The surface covered by this binder is long and mostly helical, a strip of leucines, isoleucines and valines with aromatic side chains clustered toward one end and charged ones along its edges. It belongs to a WXG100 family type VII secretion target from Nocardia cyriacigeorgica. The starting design, a 91-residue minibinder, laid two helices along this strip.

Target sequence: MQYTHDQLVQLASDIRSSSQRIVQSGDDLKGYVAQLTSEWEGQAKIDYVDRQNRWNDAQADLANILETIAKVVEDGAIAMTEMDAMNARSWVS

Starting binder: MPDEKDREIRDKRRKKEEIARKLRKIEKDTDDDVDKEVSKIKKLSHRDQRPPKNPGRDDDGDKFKVLVARAKSADKSWKESMFDFLDALKR

The two are predicted to dock like this:
Amino acid sequence: MQYTHDQLVQLASDIRSSSQRIVQSGDDLKGYVAQLTSEWEGQAKIDYVDRQNRWNDAQADLANILETIAKVVEDGAIAMTEMDAMNARSWVS
Amino acid sequence: MPDEKDREIRDKRRKKEEIARKLRKIEKDTDDDVDKEVSKIKKLSHRDQRPPKNPGRDDDGDKFKVLVARAKSADKSWKESMFDFLDALKR
Repeated sequence: MQYTHDQLVQLASDIRSSSQRIVQSGDDLKGYVAQLTSEWEGQAKIDYVDRQNRWNDAQADLANILETIAKVVEDGAIAMTEMDAMNARSWVS
Repeated sequence: MPDEKDREIRDKRRKKEEIARKLRKIEKDTDDDVDKEVSKIKKLSHRDQRPPKNPGRDDDGDKFKVLVARAKSADKSWKESMFDFLDALKR
């Protein structure tokens, strides 16, 4: 047996927790950048805002991919449960 | 006013250093989390060189491997964006 339903559920939960931490760090960074650049003017501020936008895009992409992986892992656990129900149904004839 | 400008420069430098430390911690923690989750996934799929699974196609397995590779690529891109930010803070 390579892995169990409970192992898949736990793995999906762990991945979602990691995704949530990444989202939180992105929100923290937005606050730090806003605080840092509040006194800045001109091109330096524009350059930081552009870097923050690129960072936000990368963070959103990473979080979305991790969430997608968690769903695939969860679907695998659901599929195992559905197979068990189908086998039980074929025994009840 | 030189004294006032010197204080502003010191305060900005101190804030930049504090933010840089927090960003480096966030980067390390995130990278560690992604590596740990990917490693768990790989080990569960392969089980330490155990004999192969029952015969048959595992389409979810192929999709899963692609998504894991995308996660590592996205983590790398995220890290590069963070390092670019940290470099800008030093200026």

All structures here were computed, and the effect of each edit was judged from a prediction of the interface, with nothing measured in the lab. Each round made one or more edits to the best binder so far, called the parent.

## Round 1: K16->R + I19->E

K16->R + I19->E, both in the binder's first helix, gave a large predicted loss. In the parent, K16 lay against target W40, and I19 against target Y32 and L36. The variant could not be placed reliably, so its contacts are unknown. The likelier culprit is the glutamate, which would bring a charge onto a hydrophobic patch, but the edits were not tested separately.

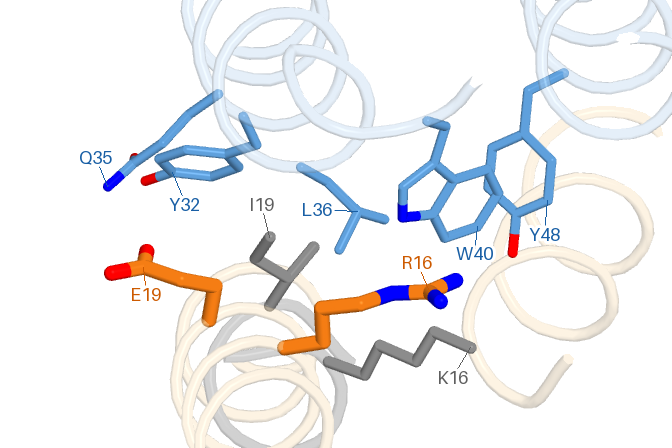
K16->R + I19->E laid onto the parent's pose near target Y32, L36 and W40, with old side chains in gray, new ones in orange and target residues in blue. These views use one predicted model apiece and draw its polar contacts as dashes; the discussion ignores those that don't recur across predictions.

## Round 2: S45->D + R50->Q

S45->D + R50->Q was predicted to be neutral, and the parent stayed. Both positions sit late in the first helix, and neither held a lasting contact with the target before or after. That probably explains why making this stretch more negative mattered so little.

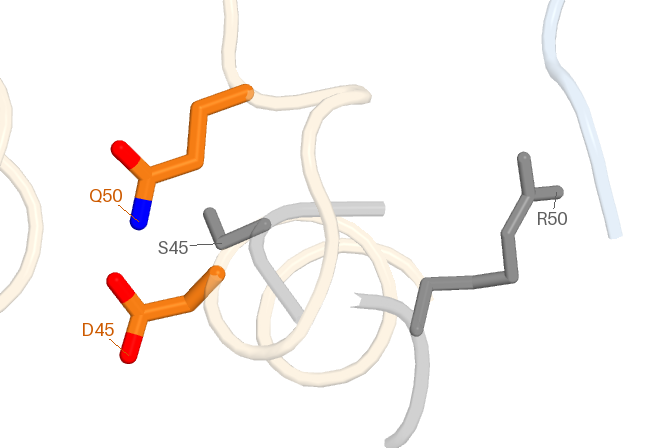
S45->D + R50->Q, with the parent laid onto the new pose and no target residue near enough to draw.

## Round 3: E18->K + F64->L

With E18->K + F64->L, predicted affinity increased, and both edits were carried forward. Position 18, in the first helix, had no stable target contact as either residue. In the second helix, F64 had touched target V72 and V73, whereas leucine reached only V72. A smaller aliphatic side chain may sit more comfortably there, or the charge reversal may have helped indirectly. The contacts alone do not explain the gain.

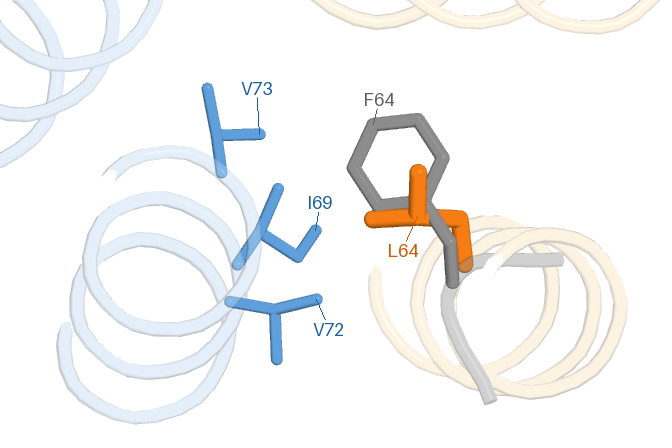
F64->L beside target I69, V72 and V73.

## Round 4: F85->T

F85->T was predicted to be strongly deleterious and was dropped. Near the end of the second helix, the phenylalanine had nestled among target V33, Y48 and R51. With threonine, no dependable bound arrangement emerged. This parent apparently relied on the ring's reach and hydrophobic surface, which a short, partly polar side chain could not supply.

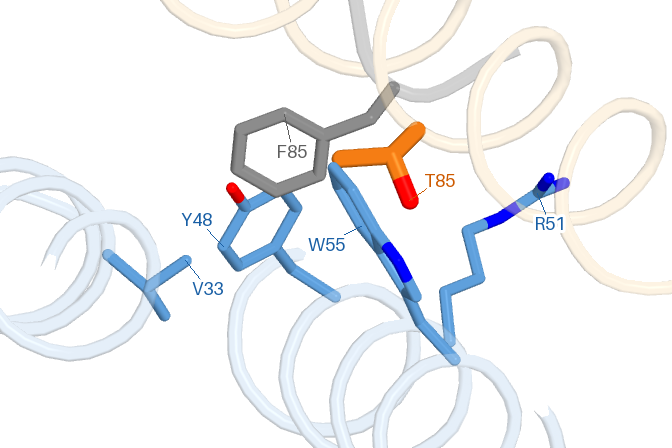
F85->T among target V33, Y48, R51 and W55.

## Round 5: S81->R

S81->R left predicted affinity about where it was and was not kept. The serine, in the second helix, rested against target W55. Arginine preserved that contact, lay along target R54 and hydrogen-bonded to its backbone. The cost of ordering a long side chain beside another positive charge may have cancelled the benefit.

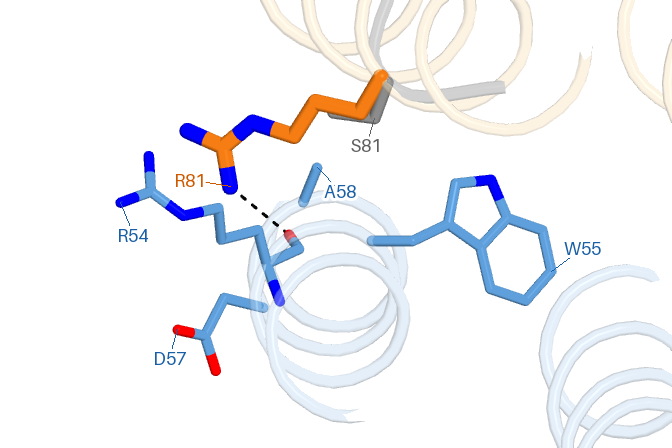
S81->R near target R54, W55, D57 and A58.

## Round 6: E37->D

E37->D produced a predicted gain and became part of the parent. The glutamate, in the first helix, had hydrogen-bonded to target S18 and touched target I15, but it also pressed close to the negatively charged target D14. Aspartate, one methylene shorter, kept the first two contacts and no longer crowded D14. Relief of charge repulsion is a plausible reason, although the binder also shifted on the target.

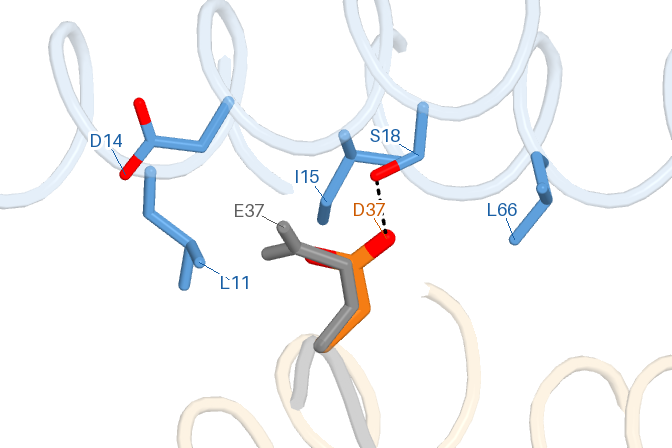
E37->D with target D14, I15 and S18 nearby.

## Round 7: P51->Y + W78->Y + A88->F

The triple edit P51->Y + W78->Y + A88->F was predicted to be beneficial, and all three were retained. In the binder's connecting loop, Y51 reached target M80, where proline had had no consistent partner. In the second helix, Y78 met target W55, A58 and Q59, just as tryptophan had.

Binder F88 kept alanine's contacts with target Y48 and R51 and added target D47, though a backbone hydrogen bond to Y48 was lost. The binder moved again, and its D84 formed a salt bridge with target R51. Broader aromatic packing may have helped, but no single edit can take the credit.

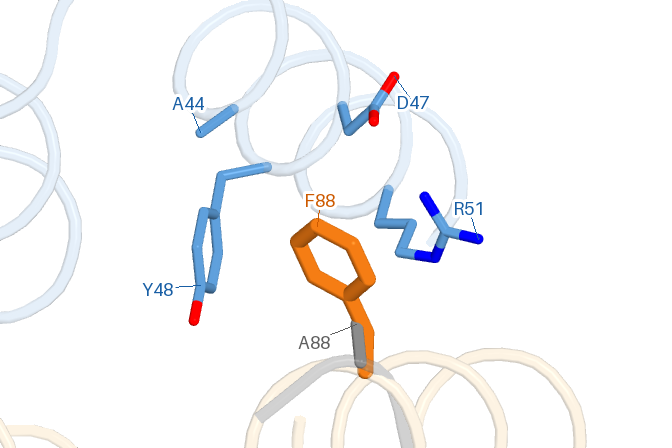
A88->F against target A44, D47, Y48 and R51.

## Round 8: K16->F + S77->L

Predicted affinity decreased with K16->F + S77->L, so the parent stood. Binder K16 had lain on target W40, while phenylalanine contacted target L36 instead. Position 77, in the second helix, only grazed target A58 either way. Elsewhere, binder L89 lost target Y48, and binder R50 gained a salt bridge with target D84. Lysine's long chain and positive tip suit a tryptophan ring, so giving up that pairing may have contributed to the loss.

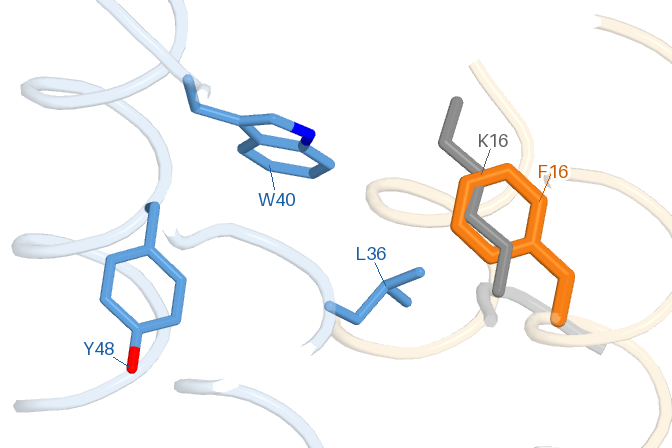
K16->F near target L36, W40 and Y48.

## Round 9: R47->E + F85->T

R47->E + F85->T brought a predicted gain, making this variant the parent. Late in the first helix, R47 had hydrogen-bonded to target Q7, whereas glutamate only brushed the target's first three residues. Binder T85 kept target Y48 and R51 and exchanged target V33 for W55. Binder K18 gained target L36, binder Y51 hydrogen-bonded to the backbone of target V72, and binder I19 lost target Y32.

F85->T alone had caused a large predicted loss in round 4. Here it had a partner edit and a different parent, whose shifted pose and larger residue at 88 may have made the ring at 85 dispensable. An edit's effect can depend heavily on the sequence around it.

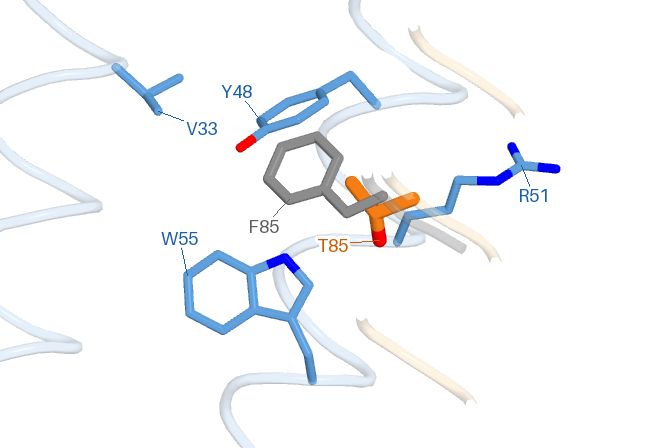
F85->T beside target V33, Y48, R51 and W55.

## Round 10: K12->R

K12->R was predicted to make no real difference and was left behind. Early in the first helix, lysine had skimmed target W40, and arginine settled against it more fully. Arginine often pairs well with aromatic rings, but extra contact at this edge of the interface seems to have been worth little.

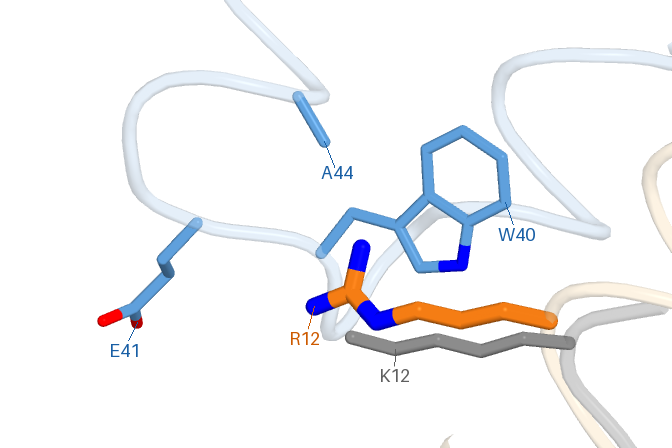
K12->R next to target W40, E41 and A44.

## Round 11: E8->K + D48->F

The prediction for E8->K + D48->F, both in the first helix, was neutral, leaving the parent unchanged. Position 8 made no lasting target contact either way. F48 reached target L8, which aspartate had not, while binder L44 gained target V73 and binder R57 gained target A79. However, binder Y51 lost its hold on target L8, V72 and G76. One aromatic residue may simply have displaced another.

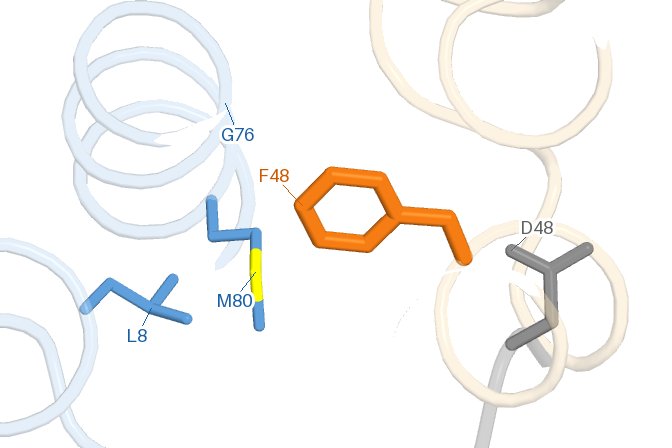
D48->F near target L8, G76 and M80.

## Round 12: E47->R + F88->V

E47->R + F88->V yielded neither a predicted gain nor a loss and was not adopted. The restored arginine hydrogen-bonded to the backbone of target M1 and leaned on target Y3, both of which glutamate had only brushed. Valine touched target D47, Y48 and R51, as phenylalanine had. Binder I26 and T85 gained contacts, while binder Y51 again lost its own. Unless the edits offset each other, neither the glutamate at 47 nor a ring at 88 was essential.

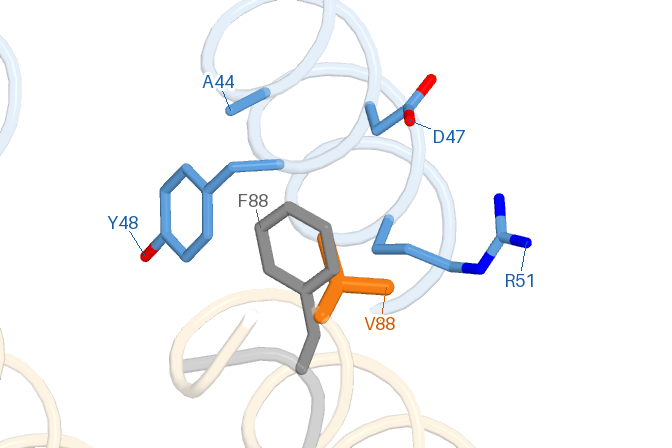
F88->V facing target A44, D47, Y48 and R51.

## Round 13: K18->L

After K18->L, predicted affinity held steady, and the parent kept its lysine. Both side chains lay against target Y32 and L36, suggesting that lysine contributed here mainly through its hydrocarbon stem. Binder Y51 lost its hydrogen bond to the backbone of target V72 at no evident cost.

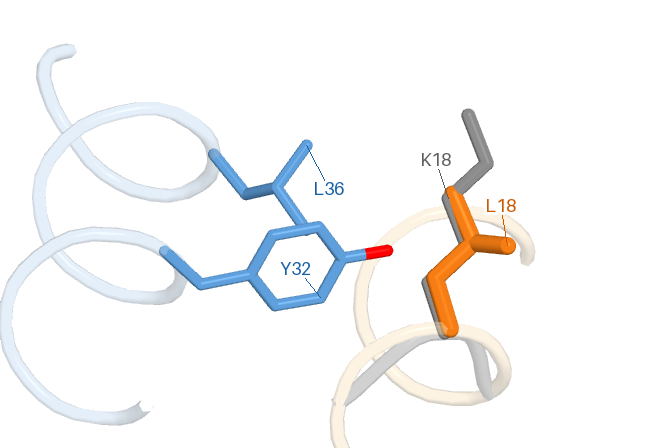
K18->L against target Y32 and L36.

## Round 14: L67->N + A74->I

L67->N + A74->I, in the second helix, was predicted to be neutral and was set aside. L67 had contacted target T68 and I69, and asparagine touched target I65 and I69. Isoleucine at 74 extended alanine's contact with target L62 to D61 and I65, and binder A71 also picked up target I65. Added packing may have balanced the cost of a polar amide on a hydrophobic surface.

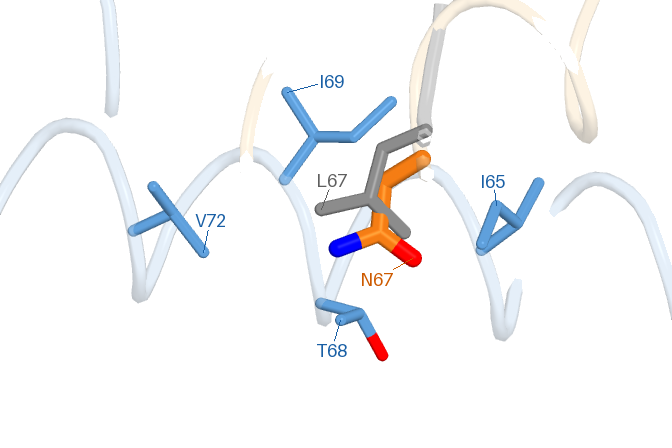
L67->N alongside target I65, T68, I69 and V72.

## Round 15: E47->I + M82->Y

E47->I + M82->Y led to a predicted loss and was discarded. Isoleucine gave up glutamate's faint contact with the target's N-terminus. In the second helix, M82 had sat against target W55, which tyrosine hardly reached. Binder S81 gained a hydrogen bond to that tryptophan's backbone, but binder T85 lost target R51, and binder Y51 lost its bond to target V72. Flexible methionine may fit against W55 better than a rigid ring, though neither edit was isolated.

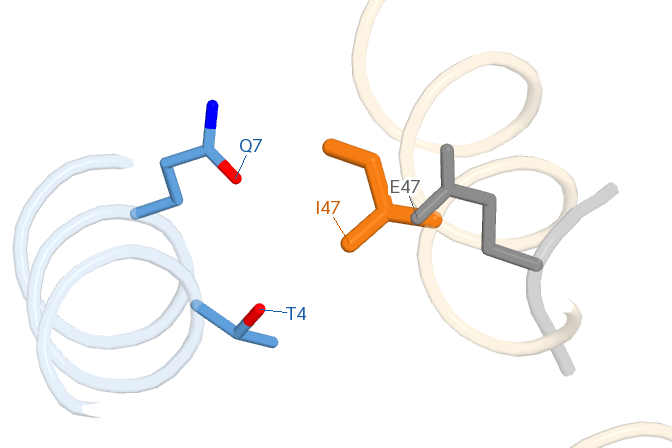
E47->I near target T4 and Q7, with the parent laid onto the new pose.

## Round 16: D33->V + T85->K + F88->P

With D33->V + T85->K + F88->P, predicted affinity decreased sharply, and the parent remained. The variant had no trustworthy pose, but the old contacts suggest several problems. Valine could not maintain the salt bridge from first-helix D33 to target R21. Lysine at 85 would bring a positive charge next to target R51. Proline at 88 could distort the helix where it met target D47, Y48 and R51. Any or all might be responsible.

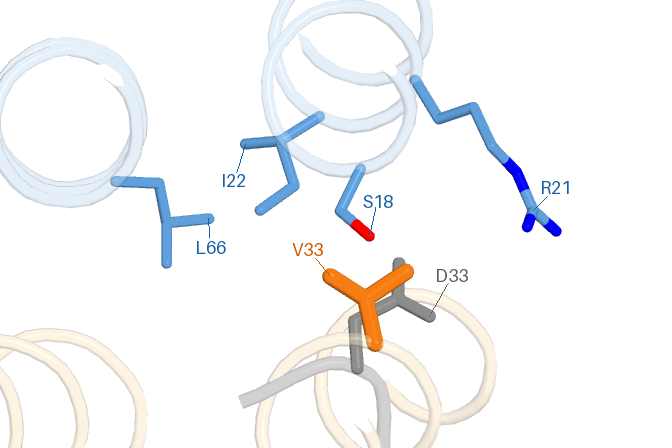
D33->V near target S18, R21 and I22.

## Round 17: S81->A

S81->A had no appreciable predicted effect and was not carried forward. Alanine kept serine's contact with target W55 and also touched target R54. Since arginine had likewise been tolerated in an earlier parent, the serine hydroxyl appears unimportant here.

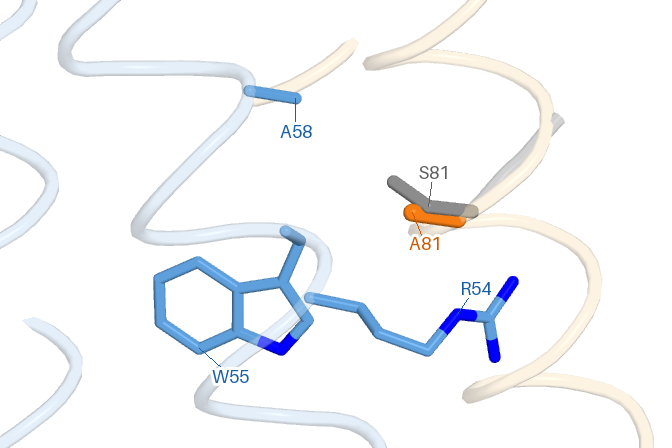
S81->A beside target R54, W55 and A58.

## Round 18: L44->F + A71->W

L44->F + A71->W was predicted to be deleterious. In the first helix, phenylalanine met target Y3 and L8, as leucine had. In the second, tryptophan pressed onto target L62, I65 and L66, where alanine had made only glancing contacts. Binder Y78 gained target L62, but binder V34 lost it, binder Y51 lost target L8, and binder T85 lost target R51. The added bulk may have pushed other parts of the interface apart.

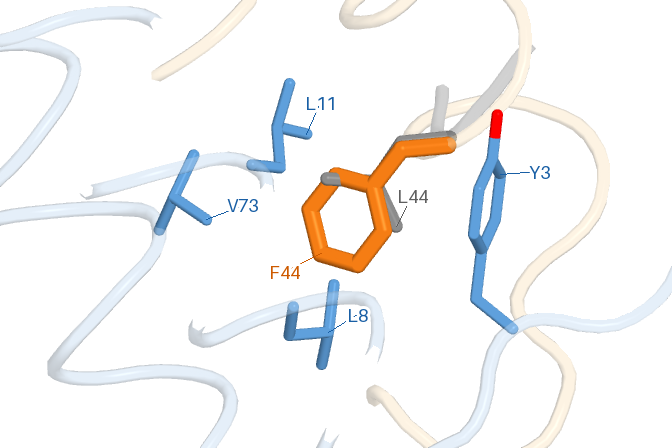
L44->F among target Y3, L8, L11 and V73.

## The resulting design

The best design overall was the parent established in round 9, a large predicted gain over the start. It carried E18->K + E37->D + R47->E + P51->Y + F64->L + W78->Y + F85->T + A88->F, and its interface was modelled with confidence.

Final binder: MPDEKDREIRDKRRKKEKIARKLRKIEKDTDDDVDKDVSKIKKLSHEDQRYPKNPGRDDDGDKLKVLVARAKSADKSYKESMFDTLDFLKR

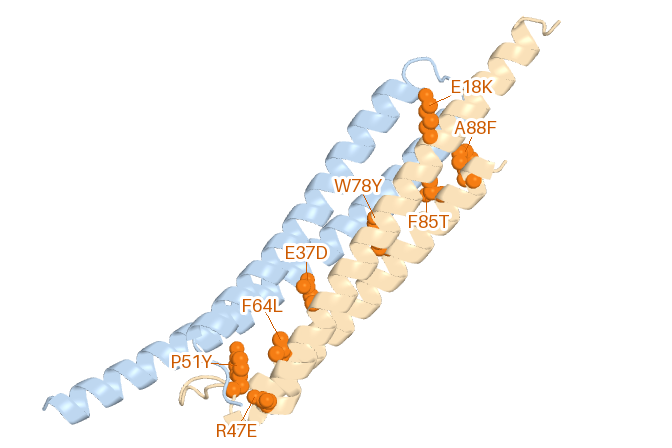
The whole final complex, with the target in pale blue, the binder in pale orange and side chains that differ from the start as orange spheres.

## What this target wants

The predictions favor two helices presenting a long, mostly hydrophobic face. On the first, binder I19, L23, I26, I41 and L44 ran from target L36 past L29 and I15 to L8. On the second, binder L64, L67 and A74 covered target V72, I69 and L62, with Y78 over target A58 and Q59. Small to medium aliphatic side chains appear to suit most of this strip.

Around the target's aromatic residues, the models favor lysine at binder 16 for target W40, a side chain with a hydrocarbon stretch at 18 for target Y32, and flexible methionine at 82 for target W55. Binder 85 and 88 covered target Y48 and R51 and are best chosen together, since threonine at 85 was tolerated only in later designs that had phenylalanine or valine at 88.

Along the edges, the favored design matched charges. Binder D33 paired with target R21, binder K40 with target D14, and binder D84 with target R51 and R54. A short aspartate at binder 37 reached target S18 while staying clear of target D14, the only predicted gain traced to a single edit.

The predicted losses, mostly from combined edits, argue against a charge at binder 19, rings at 16 or 82, extra bulk at 44 and 71 together, and removing the acid at 33 while placing lysine at 85 and proline at 88. Simply adding contacts, as at 12 and 81, did little for predicted affinity.